An antibody Fv against an S4 domain protein from Minwuia

A surface that mixes charged side chains, exposed backbone and small nonpolar patches poses a problem of compensation: a binder must cover the nonpolar groups while replacing the water it strips from the polar ones. The site studied here, on an RNA-binding S4 domain-containing protein from Minwuia, was of this kind. All structures were modelled, and each effect on binding came from a computed assessment of the interface rather than from an experiment.

Target sequence: MTESAIRIDLWLWYARLFKSRSLAAKAVKGTRFRINKRVVTKPSQTIRPGDVLTFPRGDDVCVIEVVQIGARRGPTSEARGLYRDLAAHDAG

Starting Fv: VH: QVQLQESGPGLVQPSQSLSITCTVSGFSVTRYTDHWVRQSPGKGLEWLGVINSKGASLYNAAFISRLSISKDNSKSQVFFKMNSLQTNDTAIYFCVRVVKGEDKRQYWGQGTLVTVSA VL: DVLMTQTPLSLPVSLGDQASISCRSSQTLDYWDDPEYLEWYLQKPGQSPKLLIYKVSNRASGVPDRFSGSGSGTDFTLKISRVEAADLGVYYCFQADGLPYTFGGGTKLEIK

Folding the sequences together gives this model.
């Protein structure tokens, strides 16, 4: 039975958060990525739908929920469907 | 008119804690981050940390053991707390709101001088 | 930490001159999908810093087009095509590519 899990470095590439999987792996190793509340340094660390990732991107702090693991690095619209942005301020 | 105002103690003795409140007025946009930056004659401008609209924070590693940034969205306030101050922590402390969007907008407070003197 | 090195430290000019300020990072700012998170700020005496340029070359709202930014990788430049009195002050570059975010040491633009 196939598990609903994926390596974080591959998923970050599928989600178009990085230009390449190797850049995603570098970011996981070298930055303060968190899965849920734990700092993670291994690019092979697996993630599942429902996991919350926290990481910097430029002057922003991204907080996203994994919605789907995906199957490929598709176009931007498909990639944006893989996660939900939790960092947005609630609409008033 | 968006305005940020820092409110801090002015004078602090060594080993004491620093608390600064940044009050934001005139703001209605939903996506932003709040940064803390200080400026001192010896070290120039230093970025200290950031908190986003949902309360997720990241810190400069040099300060992480003694710095806490938090917020109260209902009062439009951001809180900066730093423990174990020393004389080299004397600086002007700024809060900065960065709005996410195509035209990057930043709003800086006027800064508050904090002097750490024995 | 990414070290941001600015040159020159002081840049004396006459009003109307072109000015050019260099910023060099200790590593390539290519961590994220394009463009580089490299910014320029102006701080006038007694004031808070003000954002001029973000992502290398984009002018912030209200910044005159005589300010332009360029560069890539580790080597970045701010140019002012015709210096006005309002442009005098200290210019800082800043990287938000990786933590901790860091500023350059500053370049003072001043009258000869």
């Amino acid at each position: 039975m196939t598990e609903s899990a994926i390596r974080i470095d591959l998923w970050l590439w599928y989600a178009r958060l990085f230009k390449s999987r190797s850049l995603a792996a570098k970011a996981v190793k070298g930055t303060r990525f968190r899965i849920n509340k734990r700092v993670v340094t291994k690019p092979s660390q697996t993630i599942r739908p429902g996991d919350v990732l926290t990481f910097p991107r430029g002057d922003d702090v991204c907080v996203i929920e994994v919605v789907q693991i995906g199957a490929r690095r598709g176009p931007t619209s498909e990639a944006r469907g893989l996660y939900r942005d939790l960092a947005a301020h609630d609409a008033g | 008119q968006v305005q940020l105002q820092e409110s801090g103690p002015g004078l602090v003795q060594p080993s004491q804690s620093l608390s600064i409140t940044c009050t934001v007025s005139g703001f209605s946009v939903t996506r932003y981050t709040d940064h803390w930056v200080r400026q001192s004659p010896g070290k120039g401008l230093e970025w200290l940390g950031v908190i986003n609209s949902k309360g997720a924070s990241l810190y400069n590693a040099a300060f992480i053991s003694r710095l806490s940034i938090s917020k109260d969205n209902s009062k439009s306030q951001v809180f900066f707390k730093m423990n174990s101050l020393q004389t080299n922590d004397t600086a002007i402390y700024f809060c900065v709101r960065v709005v996410k969007g195509e035209d990057k907008r930043q709003y800086w407070g006027q800064g508050t001088l904090v002097t750490v003197s024995a | 930490d990414v070290l941001m090195t600015q040159t020159p430290l002081s840049l004396p000019v006459s009003l109307g001159d072109q000015a050019s300020i260099s910023c060099r990072s200790s590593q390539t700012l290519d961590y994220w999908d394009d463009p580089e998170y490299l910014e320029w700020y102006l701080q006038k005496p007694g004031q808070s810093p003000k954002l001029l340029i973000y992502k290398v070359s984009n002018r912030a709202s209200g910044v005159p087009d005589r300010f332009s930014g360029s560069g890539s990788g580790t080597d970045f430049t701010l140019k002012i095509s015709r210096v006005e009195a309002a442009d005098l002050g200290v210019y800082y570059c800043f990287q938000a590519d990786g933590l901790p975010y860091t500023f350059g040491g500053g370049t003072k633009l001043e009258i000869k």

Numbering runs sequentially along each chain. Antibody residues are marked VH or VL, and unmarked residues belong to the target.

In the starting model, both chains converged on the target loop around G58, D59 and D60. VH T33, VH H35 and VL Y101 hydrogen-bonded to its backbone, while VH K104 and VH K100 formed salt bridges with D59 and D60, respectively. CDR-H2 lay against V61, and CDR-L1 reached toward F18. This design served as the first template, meaning the best design so far, from which each variant was made and against which it was judged.

The variant VL D33→Q/Y37→L was predicted to be harmful. In the template, these CDR-L1 residues rested against K19 and G58, respectively. The variant could not be placed reliably on the target, so its contacts were unknown. Losing either an acid near a lysine or a flat ring against glycine could have been responsible.

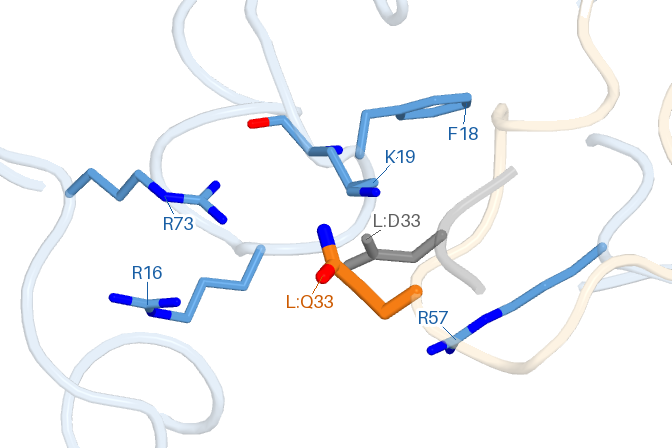
VL D33→Q near target R16, K19 and R57, with the old side chain gray, the new one orange and target residues blue. Throughout, dashed lines are the polar contacts of just the one model drawn; the text counts only contacts that most of the models share.

For VL Y37→H/A96→W, the prediction was strongly harmful. Both original residues touched G58, and no dependable model of the new complex emerged. An indole in place of the CDR-L3 methyl group may have crowded the target loop, although the tyrosine was lost at the same time.

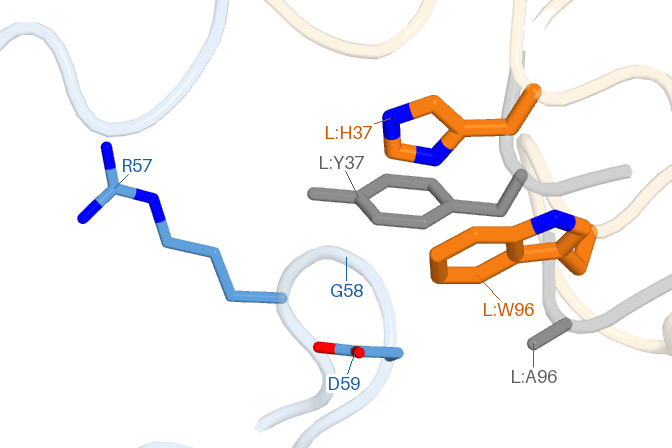
VL Y37→H/A96→W beside target R57, G58 and D59.

Combining VH A56→L with VL Y31→F/W32→M was computed to be harmful. VH A56 had only grazed the target, whereas VL Y31 lay against K26 and A27, and VL W32 covered F18, F55, P56 and R57. The variant's binding geometry was uncertain, leaving the loss of that broad aromatic contact as only one possible cause.

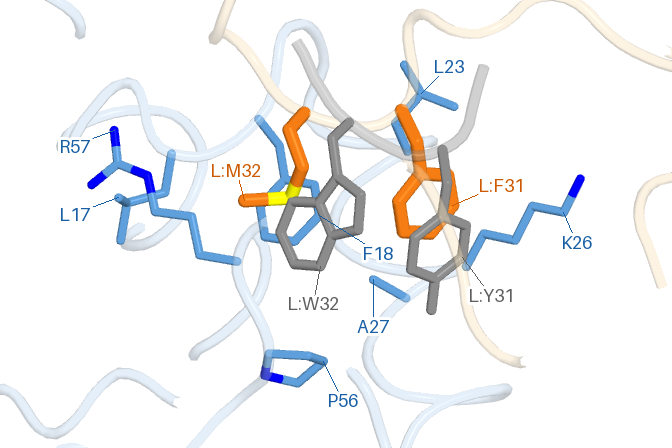
VL Y31→F/W32→M with target F18, K26, A27, P56 and R57.

The single substitution VH K54→I was predicted to be helpful. This CDR-H2 lysine had merely brushed L86, A87, A88 and D90, but isoleucine settled against V63 and A87. Elsewhere, VL A96 gained contact with D59. A branched hydrocarbon probably suited the nonpolar patch better than a flexible, charged chain. This variant became the template.

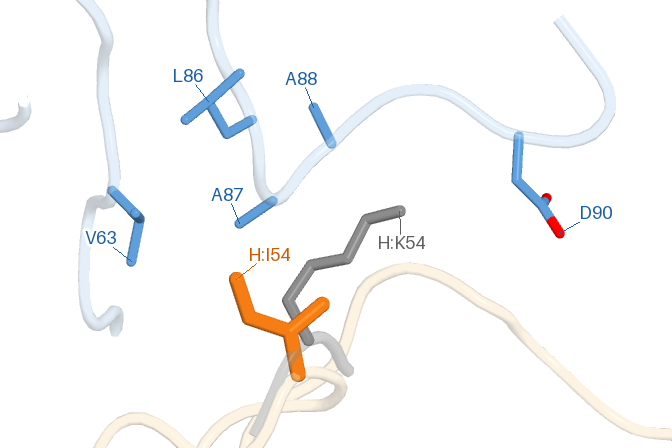
VH K54→I near target V63, L86, A87, A88 and D90.

A strongly harmful effect was predicted for VH H35→N/V50→Q. The CDR-H1 histidine had hydrogen-bonded to the D59 backbone, and the CDR-H2 valine had met V61. No trustworthy arrangement was found for the variant. Asparagine may have fallen short of the backbone, or glutamine may have brought an unsatisfied amide into a hydrophobic contact.

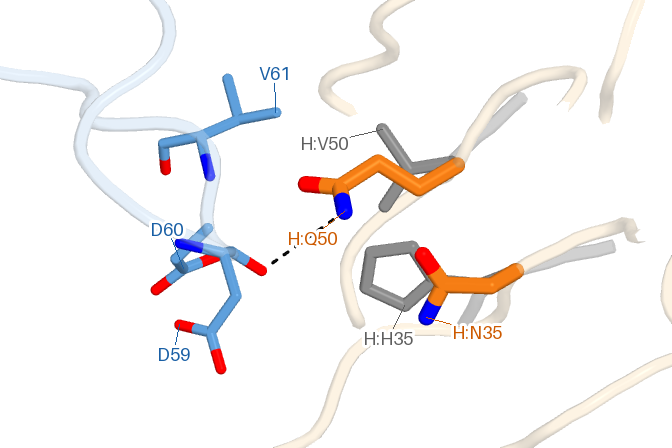
VH H35→N/V50→Q beside target D59, D60 and V61.

VL W32→Y/A96→G/Y101→P was harmful in the calculation. The new tyrosine kept contact with F18 and R57 and hydrogen-bonded to the P56 backbone. In CDR-L3, however, glycine scarcely reached G58, and proline gave up both the packing and the backbone hydrogen bond there. These losses plausibly outweighed new contacts from VH L58 to F55 and from VL L99 to T31.

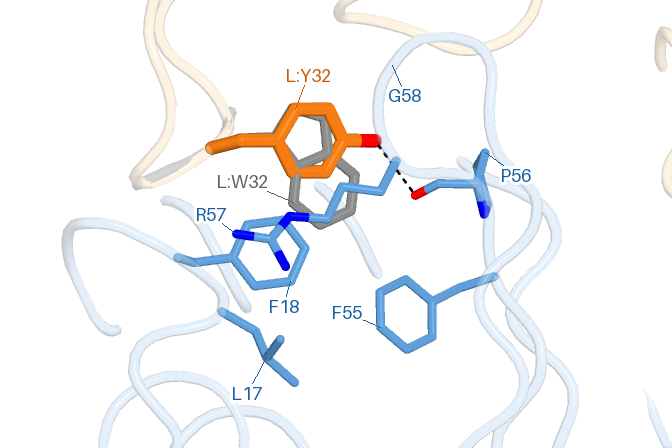
VL W32→Y with target F18, F55, P56 and R57.

VL D33→W/D34→W was predicted to be harmless, though no improvement. Both aspartates made only glancing contact in this template. VL W33 lay against R16 and K19, and VL W34 against R57, as aromatic rings often do with cationic side chains. The added contact brought no evident advantage, and the template was kept.

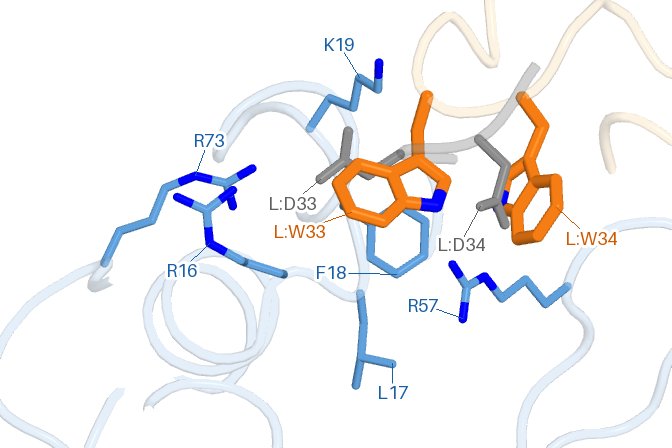
VL D33→W/D34→W near target R16, K19 and R57.

Pairing VH S53→N with VL W32→P gave a helpful predicted effect. Asparagine hydrogen-bonded to the backbone of A87, a residue that serine had hardly reached. Proline retained only the R57 contact of the tryptophan, but neighbouring VL Y31 left K26, met F18 and hydrogen-bonded to the P56 backbone. Either the asparagine's reach or the rearranged CDR-L1 could have supplied the gain, and both substitutions were carried forward.

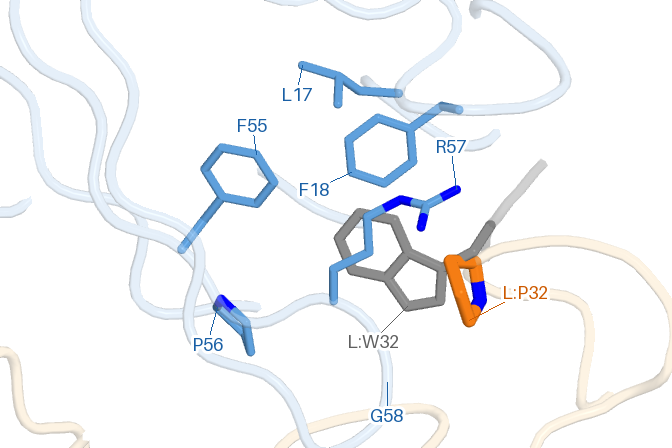
VL W32→P with target F18, F55, P56 and R57.

VH I54→K together with VL D97→E was predicted to be very harmful. The reversion removed the isoleucine that covered V63 and A87, while VL D97 had no stable target contact. The complex could not be modelled with confidence. The result agreed with the earlier preference for isoleucine, but an indirect effect through CDR-L3 remained possible.

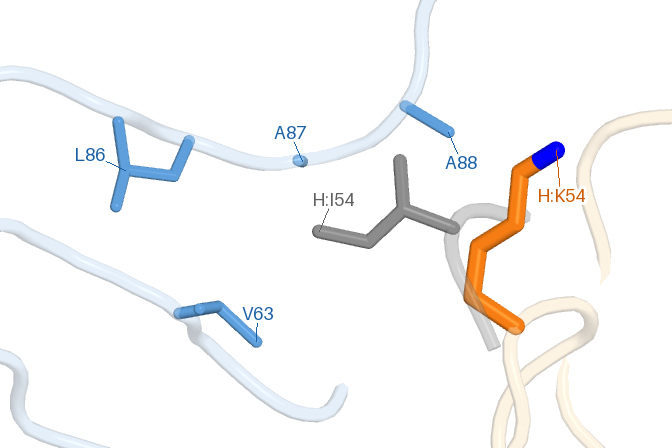
VH I54→K near target V63, L86, A87 and A88.

The prediction for VH N53→S with VL Y37→V was also very harmful. In the template, the asparagine bonded to the A87 backbone, and the tyrosine lay against G58 and D59 and hydrogen-bonded to the latter. The shorter replacements probably could not preserve these interactions, though no reliable structure was available to show it.

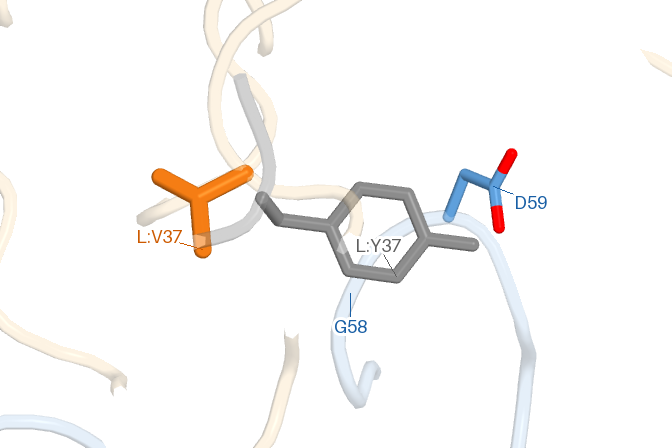
VL Y37→V beside target G58 and D59.

VH I54→G/S57→M was computed to be severely harmful, and its position on the target was unresolved. Glycine left no side chain to cover V63 and A87 and may have loosened CDR-H2. VH S57 had bonded to R34 through its own backbone, so the effect of methionine was harder to infer.

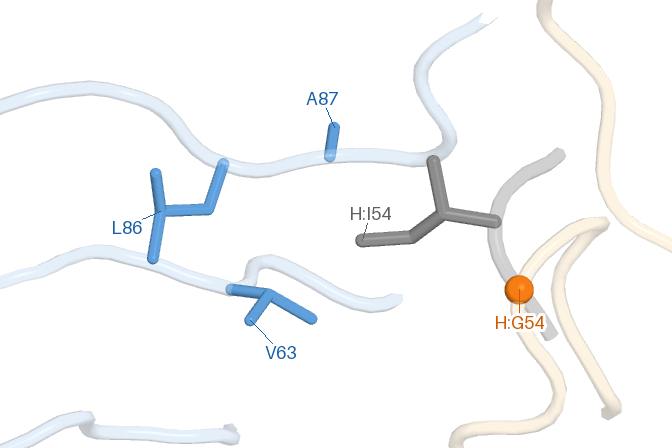
VH I54→G near target V63, L86 and A87.

VH L58→F combined with VL Y31→M/P32→Y was predicted to be very helpful. Leucine had touched P56 and V61; phenylalanine kept both and extended across R32, R34, T54 and F55. VL M31 gave up its predecessor's bond to P56, lay against F18 and L23, and formed a backbone-to-backbone hydrogen bond with K19. VL Y32 covered F18, R57 and G58 and bonded to the G58 backbone. Nearby, VL D33 exchanged its salt bridge with R57 for bridges with R16 and R73, and VL D34 lost one with K19. No single substitution could be credited, and all three entered the template.

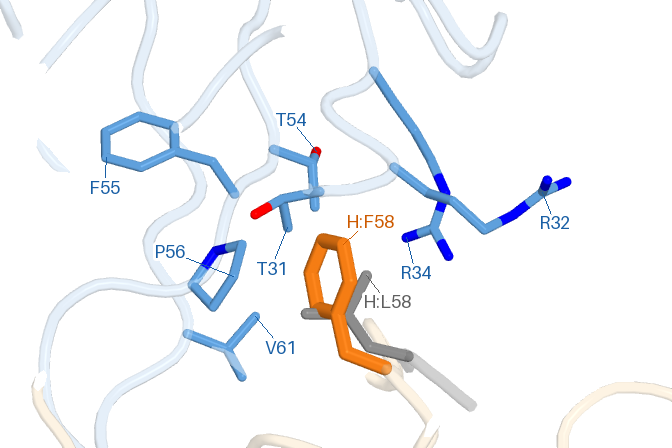
VH L58→F with target R32, R34, T54, F55, P56 and V61.

VH F58→D was harmless by prediction, leaving binding about level. Aspartate kept the P56 contact and replaced the ring's broad packing with salt bridges to R32 and R34, while the VH S57 backbone gained a bond to R32. Charge pairing apparently made up for contacts lost here and elsewhere. The template retained phenylalanine.

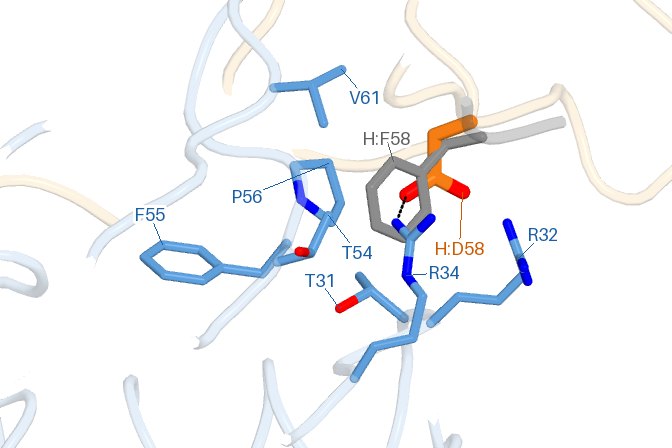
VH F58→D with target R32, R34, P56 and V61.

VL A96→T was likewise predicted to be harmless. Threonine touched G58 and D59 just as alanine had, although the salt bridge from VL D34 to R57 disappeared. The position evidently had room for a modestly larger side chain, but the substitution was not kept.

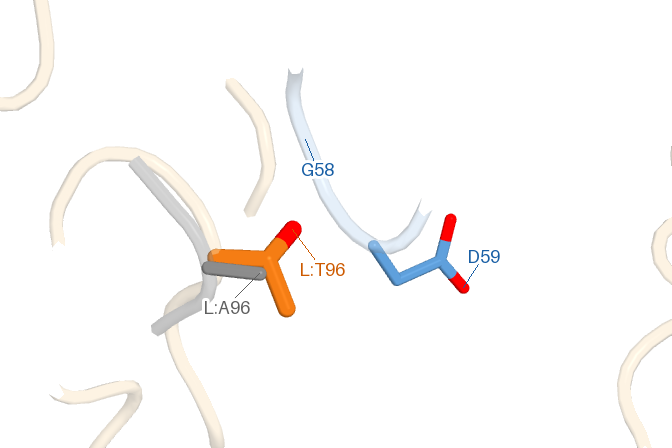
VL A96→T beside target G58 and D59.

A harmful effect was computed for VH N53→I with VL M31→Q. Isoleucine still touched A87 but could not hydrogen-bond to it. Glutamine preserved the F18 contact and the backbone bond to K19 while losing L23, and VL Y32 lost its hold on G58. Either exchange, polar for nonpolar or the reverse, could have accounted for the decline.

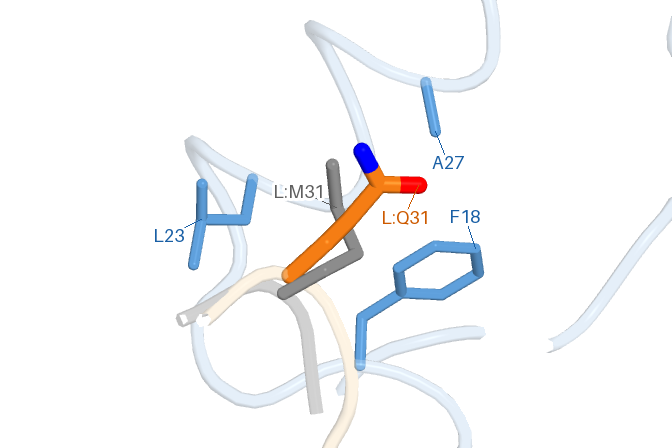
VL M31→Q near target F18, L23 and A27.

VH T33→H with VL D30→E was predicted to be harmless, with no clear gain. Histidine kept the bond to the D59 backbone and added hydrogen bonds to D59 and D60, but no longer touched V61. Glutamate met L23 as aspartate had. R57 gained a hydrogen bond from VL Y37 and lost its salt bridge with VL D34. These exchanges seemed to cancel, and the template stood.

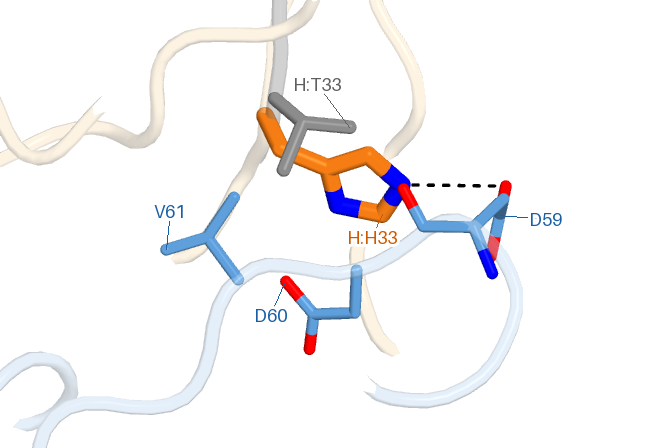
VH T33→H beside target D59, D60 and V61.

The best design overall therefore carried VH S53→N/K54→I/L58→F and VL Y31→M/W32→Y. Its interface was modelled with confidence, and its predicted binding was far better than that of the starting Fv.

Final Fv: VH: QVQLQESGPGLVQPSQSLSITCTVSGFSVTRYTDHWVRQSPGKGLEWLGVINNIGASFYNAAFISRLSISKDNSKSQVFFKMNSLQTNDTAIYFCVRVVKGEDKRQYWGQGTLVTVSA VL: DVLMTQTPLSLPVSLGDQASISCRSSQTLDMYDDPEYLEWYLQKPGQSPKLLIYKVSNRASGVPDRFSGSGSGTDFTLKISRVEAADLGVYYCFQADGLPYTFGGGTKLEIK

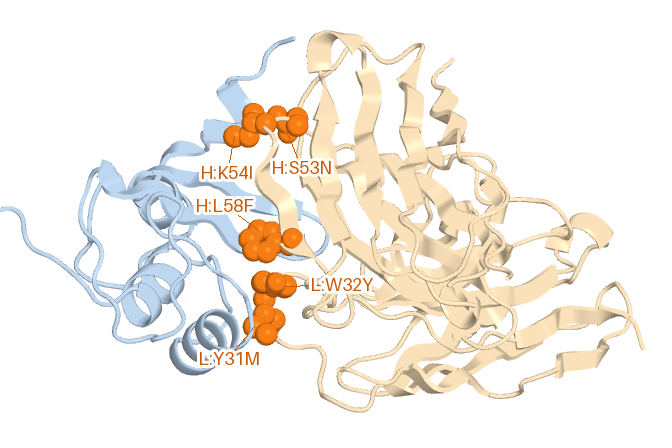
The final complex, with the target pale blue, the binder pale orange and side chains that differ from the start as orange spheres.

The predictions favored a binder that held the G58 to D60 loop with hydrogen bonds from VH positions 33 and 35 and VL Y101, and met its acids with VH K100 and VH K104. Beside that loop, they favored keeping VL Y37 and a small residue, alanine or threonine, at VL 96. In CDR-H2, the clearest preference was for isoleucine at VH 54, against V63 and A87. The best designs also had a hydrogen-bonding amide at VH 53 and either an aromatic ring or a carboxylate at VH 58, facing R32 and R34. In CDR-L1, they covered F18, L23 and G58 with VL M31 and VL Y32, alongside acids paired with target arginines.

The changes to avoid were inferred mostly from combined substitutions and so were less certain individually: great bulk at VL 96, removal of VL Y37 or VL Y101, loss of the hydrogen bonds made by VH 35 or VH 53, glycine or lysine at VH 54, and polar amides in the nonpolar contacts at VH 50 and VL 31.